Editing a nanobody against a Pseudoalteromonas phosphate ABC transporter substrate-binding protein

Target sequence, possibly one domain of the protein: MKNFTKAIFLFSFIIPTSFAQENIWVITQKLSSEIKLSKQEVRQIYLGININLTDTITSSATTLSSSHQIRSIFNAQVIGLTESRLQSYWAHMRFSGRTKPPKEYPTINSLLKHLEATKGSIGYVPADTELPDNLIVIYPEN

Starting nanobody, numbered sequentially along the chain: QVQLVETGGGLVQPGGSLRLSCTASGFTSSDLFETWYRQAPGKQRELVAVIIEEIGFTNYTDSVRGRFTISRDNTKNMVYLQMNSLKPEDTAVYYCNVSESRSWGQGTQVTVSS

Folding the sequences together gives this model.
Amino acid sequence: MKNFTKAIFLFSFIIPTSFAQENIWVITQKLSSEIKLSKQEVRQIYLGININLTDTITSSATTLSSSHQIRSIFNAQVIGLTESRLQSYWAHMRFSGRTKPPKEYPTINSLLKHLEATKGSIGYVPADTELPDNLIVIYPEN
Amino acid sequence: QVQLVETGGGLVQPGGSLRLSCTASGFTSSDLFETWYRQAPGKQRELVAVIIEEIGFTNYTDSVRGRFTISRDNTKNMVYLQMNSLKPEDTAVYYCNVSESRSWGQGTQVTVSS
């Protein structure tokens, strides 16, 4: 005597999260002068062209780990590249021996701690993130 | 299959200029960026310049920054390398490539000599 148990299909309605609605802040430590960056300047920094933030402080990029959802949003909305194109770009640049990809952090909290400790370091977070007092938003300009 | 054709090389005196051209065809993807590489005798092939046209981005190896300019003509589907203030150390075979390709064209010889 075989009992067939009907599998109950629970169809969970998953509300898709819209990527187009999420804003990204690019942030750095407070410095002696106000700093705002254009989208193109952020792209340059994240693709290895460092920019002087002050006369004495040069930018250094940080990013979240490749598995982090916010990294994908930042890459698409601000840099304008998919993860695979970004990895291909860095593969070419590593053979030149001159530039390194941004240092990766596994969590937003670990990225924020680095930004607090290191002048000139640049990072990104979702726009609604509660920031430590010594960090400021430098992109978007407005 | 990707086909790459480089032209515009030649013999030039130090301080001179050349403009290299690249045609590349046979791509299977539109998400590409273009590069120039060079290889001097007895040395490994090295990156010279990269362009990512759709985001308005270019980059260069330090030894050519300010002297060389990579550009793209979308109407002709051509990539250029304008080389100014040429030095003997720029002597090499120059190759273009696209991010999808694993093959190389024949390249074009640039010789900078007094």

All structures and binding changes described here are computational predictions, not experimental observations.

Problem 1. The starting nanobody is the first parent sequence. What does F33E, in CDR1, do to binding? Solution: It is predicted to weaken binding. Binder F33 lies against target S88, Y89 and H92. Glutamate keeps the Y89 contact and hydrogen-bonds to H92, but binder Y37 loses its own hydrogen bond to that histidine. A charged group probably suits this partly aromatic surface less well than a nonpolar one.

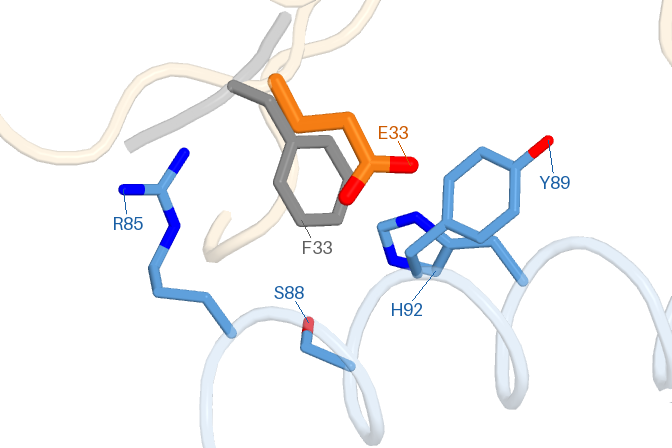
F33E beside target R85, S88, Y89 and H92, with the old side chain gray, the new one orange and target residues blue. Throughout, dashed lines are the polar contacts of just the one model drawn; the discussion ignores those that don't recur across predictions.

Problem 2. How does the parent sequence respond to I52E and F57M, both in CDR2? Solution: This design is expected to be a much weaker binder, and it cannot be placed reliably on the target. In the parent sequence, I52 touches target L81, while F57 covers target L47, I49 and Y89. Putting a charge beside leucine and removing an aromatic ring could each disrupt this hydrophobic patch.

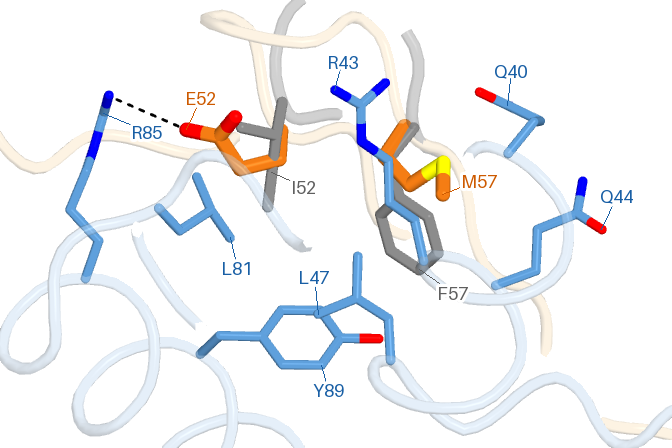
I52E and F57M with target residues including L47, L81 and Y89.

Problem 3. What follows from D31A in CDR1 together with V50I in CDR2? Solution: Predicted binding is essentially unchanged, so the parent sequence stays. Alanine gives up the contact of binder D31 with target R85, although binder L32 now rests against that arginine. Binder V50 only grazes target Y89 and M93, whereas the longer isoleucine settles against Y89, as does binder I52. The gains and losses may cancel, or all may be minor.

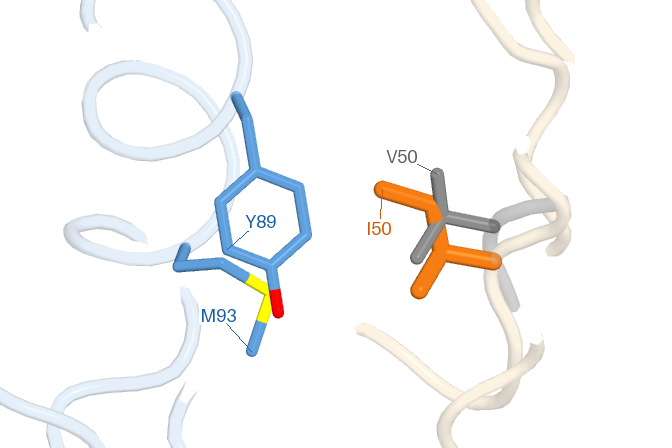
V50I near target Y89 and M93.

Problem 4. What is the effect of combining I52T and F57Y? Solution: The pair is predicted to weaken binding greatly, leaving no dependable bound structure. Threonine puts a hydroxyl where binder I52 meets target L81, and tyrosine adds one to the ring facing target L47, I49 and Y89. Burying a hydroxyl without a partner is costly, which could apply at either position.

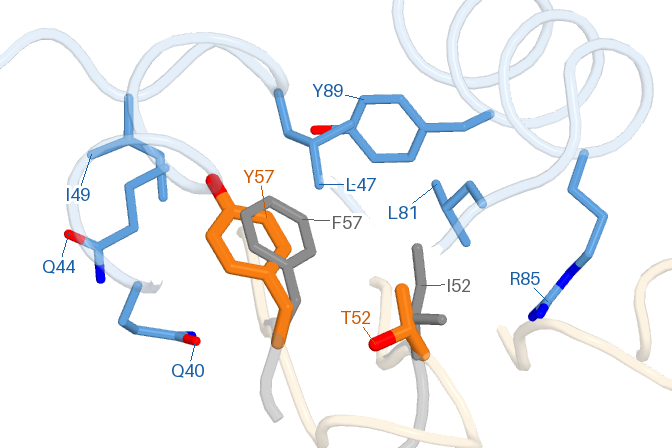
I52T and F57Y laid onto the parent sequence's pose, near target L47, I49, L81 and Y89.

Problem 5. How does a design carrying D31E in CDR1 and I55W in CDR2 fare? Solution: A much weaker binder is expected, and its position on the target is uncertain. Binder I55 normally fits against target R43, G80 and L81, with its backbone hydrogen-bonded to R43. Tryptophan may be too bulky there. D31E, beside target R85, is chemically milder, but its share of the loss is unknown.

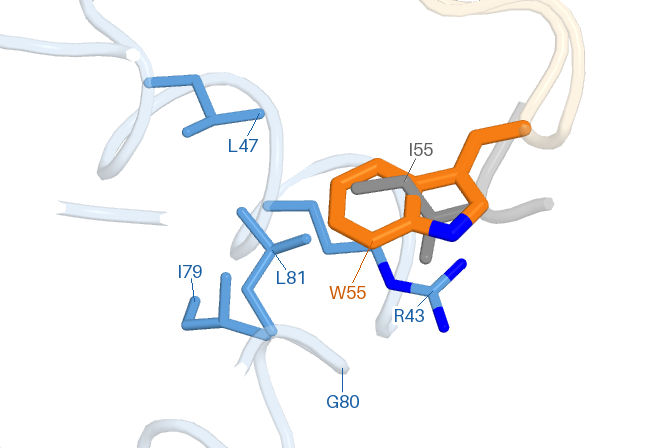
I55W near target R43, L47, I79, G80 and L81.

Problem 6. What happens with the single CDR2 edit N59I? Solution: Binding is predicted to weaken. Binder N59 touches target I49 and hydrogen-bonds to target Y89, and isoleucine can do only the former. Hydrogen bonds also disappear elsewhere: binder L32 to target R85, binder Y37 to target H92, and binder I55 to target R43. The asparagine may therefore help position the whole nanobody.

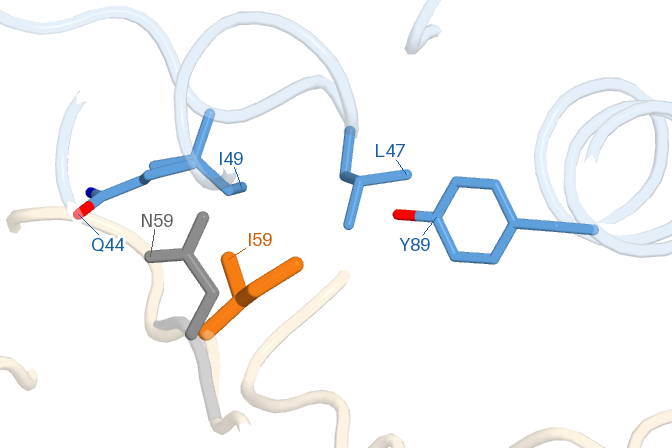
N59I near target Q44, L47, I49 and Y89, with the old binder laid onto the new pose.

Problem 7. What comes of pairing F33L with F57Y? Solution: These edits are predicted to weaken binding severely, and no trustworthy complex emerges. Both alter binder rings that touch target Y89. Leucine removes the ring beside target S88 and H92, while tyrosine adds polarity near target L47 and I49. F57Y also appears in design 4, which makes it a suspect, but it has not been tested alone.

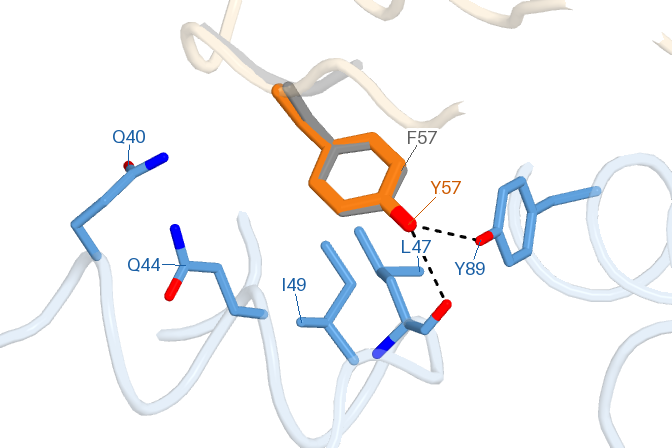
F57Y near target Q40, Q44, L47, I49 and Y89.

Problem 8. What does I52S do on its own? Solution: The design is expected to be a far weaker binder, with no reliable placement on the target. Serine is small and polar, a poor substitute for binder I52 against target L81. This edit alone causes the loss, suggesting that hydrophobic bulk here supports the interface or the shape of CDR2. Designs 2 and 4 fit that reading.

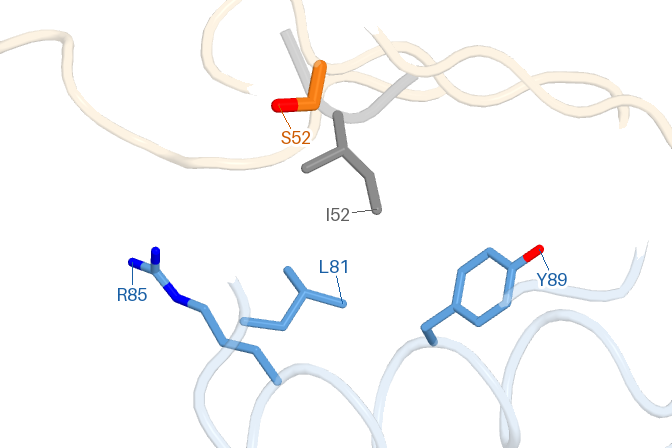
I52S near target L81, R85 and Y89.

Problem 9. How do D31E and F33S act together? Solution: They are predicted to weaken binding. Binder E31 makes a backbone hydrogen bond to target R85, and binder S33 also hydrogen-bonds to that arginine. However, the contacts of binder F33 with target S88, Y89 and H92 are gone. The new polar bonds apparently do not repay the lost packing.

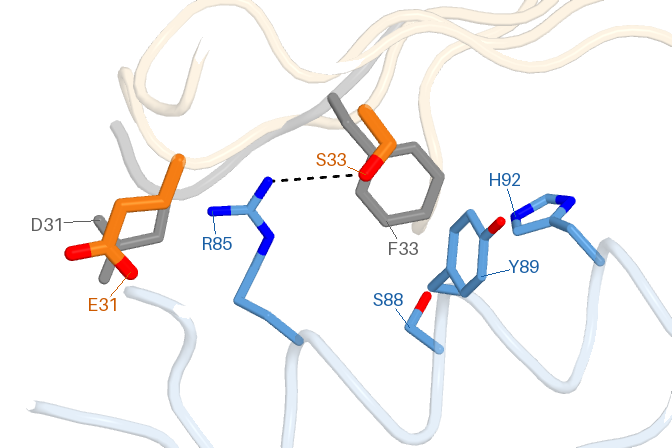
D31E and F33S beside target R85, S88, Y89 and H92.

Problem 10. What is the result of F33Y combined with I52N? Solution: The expectation is a much weaker binder whose bound arrangement is unresolved. Tyrosine adds a hydroxyl to the ring beside target S88, Y89 and H92, and asparagine brings a polar amide to target L81. Given design 8, losing binder I52 could be enough, so little can be concluded about F33Y.

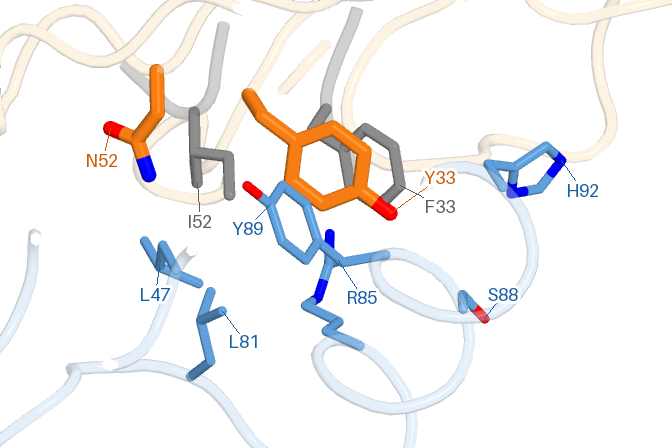
F33Y and I52N with target residues including L81, S88, Y89 and H92.

Problem 11. How does binding respond to the neighboring CDR1 edits L32E and F33E? Solution: This design is expected to be a weaker binder. The backbone hydrogen bond from binder L32 to target R85 is lost, and E32 only brushes the arginine despite their opposite charges. Binder E33 hydrogen-bonds to target H92 but leaves S88 and Y89 uncovered. F33E is already unfavorable alone, so the effect of L32E is unclear.

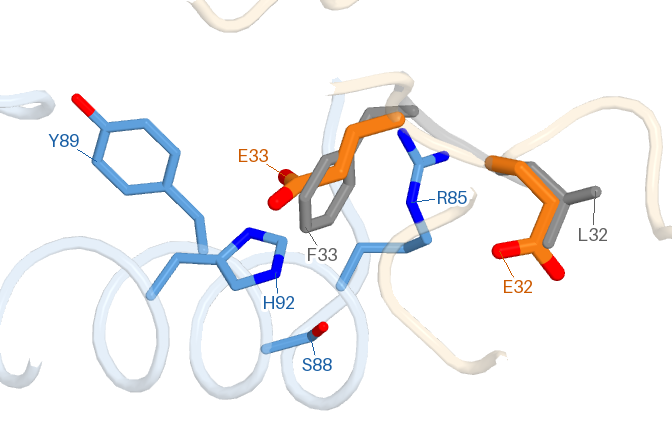
L32E and F33E beside target R85, S88, Y89 and H92.

Problem 12. What do I55L and F57L do to the parent sequence? Solution: Together they are predicted to weaken binding. Binder L55 keeps target G80 and L81 but loses R43, including the backbone hydrogen bond. Binder L57 leaves target I49 and Y89 and lies against target R43, Q44 and L47. Binder I52 shifts from target L81 to Y89, binder N59 gains a hydrogen bond to the backbone of target L47, and binder L32 loses its bond to target R85. Both edits are hydrophobic, so shape seems to matter too.

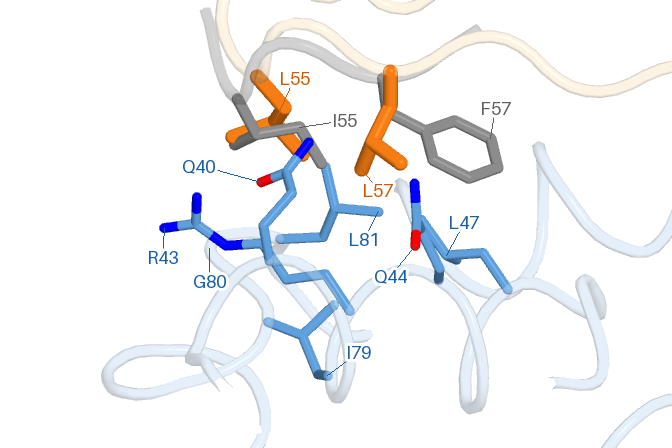
I55L and F57L with target residues including R43, Q44, L47, G80 and L81.

Problem 13. What is the effect of F33M alone? Solution: It is predicted to strengthen binding, and this design becomes the parent sequence. Of the target residues that F33 touches, S88, Y89 and H92, methionine retains only Y89. Meanwhile, binder framework residue L47 gains contact with target F95, along with a hydrogen bond between their backbones. A flexible nonpolar side chain may let the framework settle closer, a benefit that the local contacts alone would not suggest.

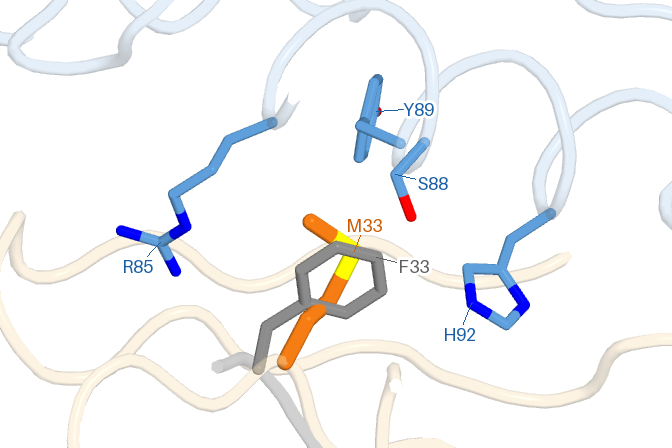
F33M beside target R85, S88, Y89 and H92.

Problem 14. With M33 in place, what follows from L32F in CDR1 and G56D in CDR2? Solution: The design is expected to be a stronger binder, and both edits pass into the parent sequence. Binder F32 trades a backbone hydrogen bond to target R85 for broad contact with target L81, R85 and S88. Binder D56 keeps the backbone hydrogen bond that glycine makes to target Q40. Binder M33 now reaches target H92, as does a backbone hydrogen bond from binder S99. The ring's added surface is a plausible cause, but neither edit is tested separately.

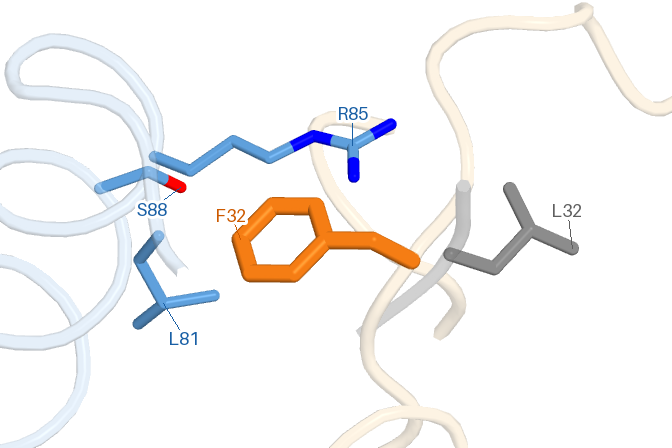
L32F beside target L81, R85 and S88.

Problem 15. How does this parent sequence respond to E53S in CDR2 and E100G in CDR3? Solution: No appreciable change in binding is predicted, and the edits are not kept. Binder position 53 makes no consistent target contact with either side chain. Binder E100 skims target S88, while glycine skims H92. Both positions seem peripheral, and losing the bond from binder S99 to target H92 carries no evident net cost.

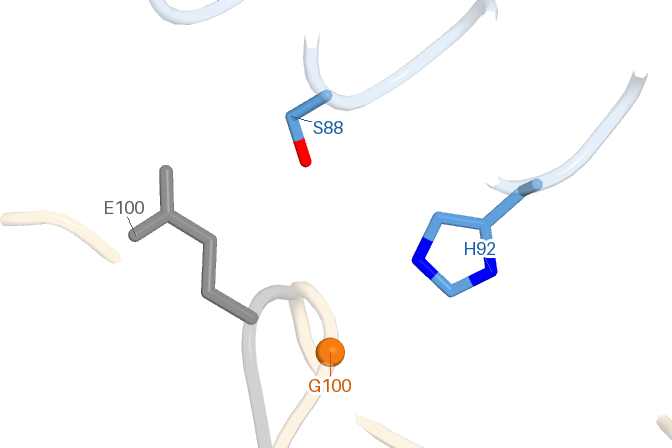
E100G near target S88 and H92.

Problem 16. What does the single edit I55V do? Solution: The design is expected to bind about as well as the parent sequence, which is retained. Valine keeps the backbone hydrogen bond to target R43 and the contacts with R43 and G80, but no longer reaches L81. Like isoleucine, it branches next to the backbone, which may preserve the local fit.

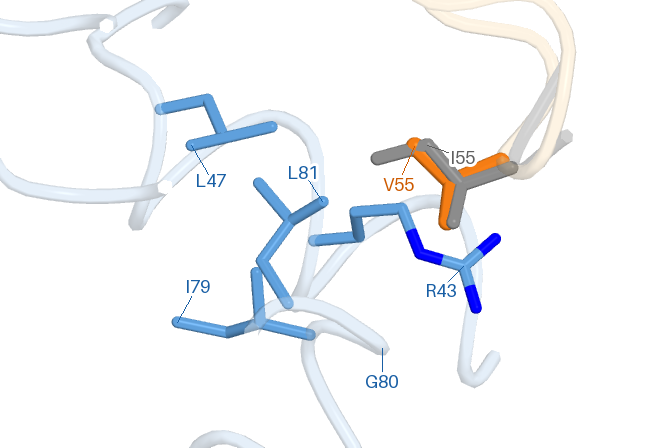
I55V near target R43, L47, I79, G80 and L81.

The best design overall is design 14, which carries L32F, F33M and G56D and is expected to be a much stronger binder than the starting nanobody, with a confidently modelled interface.

Its sequence is: QVQLVETGGGLVQPGGSLRLSCTASGFTSSDFMETWYRQAPGKQRELVAVIIEEIDFTNYTDSVRGRFTISRDNTKNMVYLQMNSLKPEDTAVYYCNVSESRSWGQGTQVTVSS

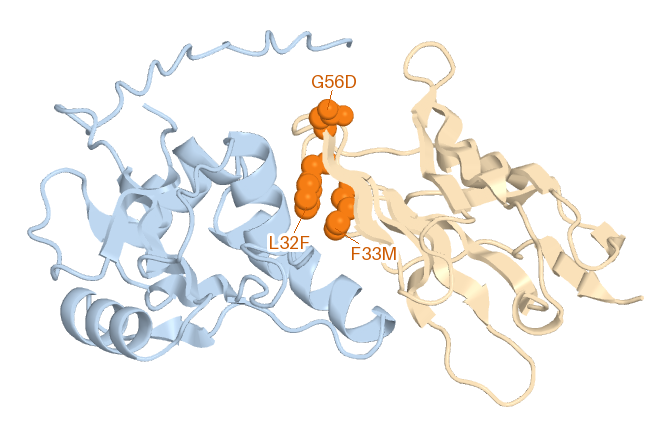
The final complex, with the target pale blue, the binder pale orange and side chains that differ from the start shown as orange spheres.

The predictions favor a binder that covers target L47, I49, L81 and Y89 with well-fitted hydrophobic side chains in CDR2. Isoleucine is favored at binder position 52, where every design with a polar replacement is predicted to bind far more weakly. Phenylalanine is favored at 57, although its replacements all come with other edits, and isoleucine or valine suits 55. In CDR1, the predictions favor methionine at 33 against target Y89 and H92, and phenylalanine at 32 against target L81, R85 and S88, the latter tested only alongside D56. Binder framework residues Y37 and L47 extend the contact to target M93 and F95.

Polar contacts complete the modelled interface. Binder N59 hydrogen-bonds to target Y89, binder Y37 to target H92, and the backbones of binder I55 and D56 to target R43 and Q40. Binder E54, which is never edited, forms a salt bridge with target R85. Binder positions 31, 50, 53 and 100 appear tolerant of the edits tried. The predictions argue against polar residues at 33 or 52 and isoleucine at 59 and, less conclusively, against tryptophan at 55 or tyrosine at 57.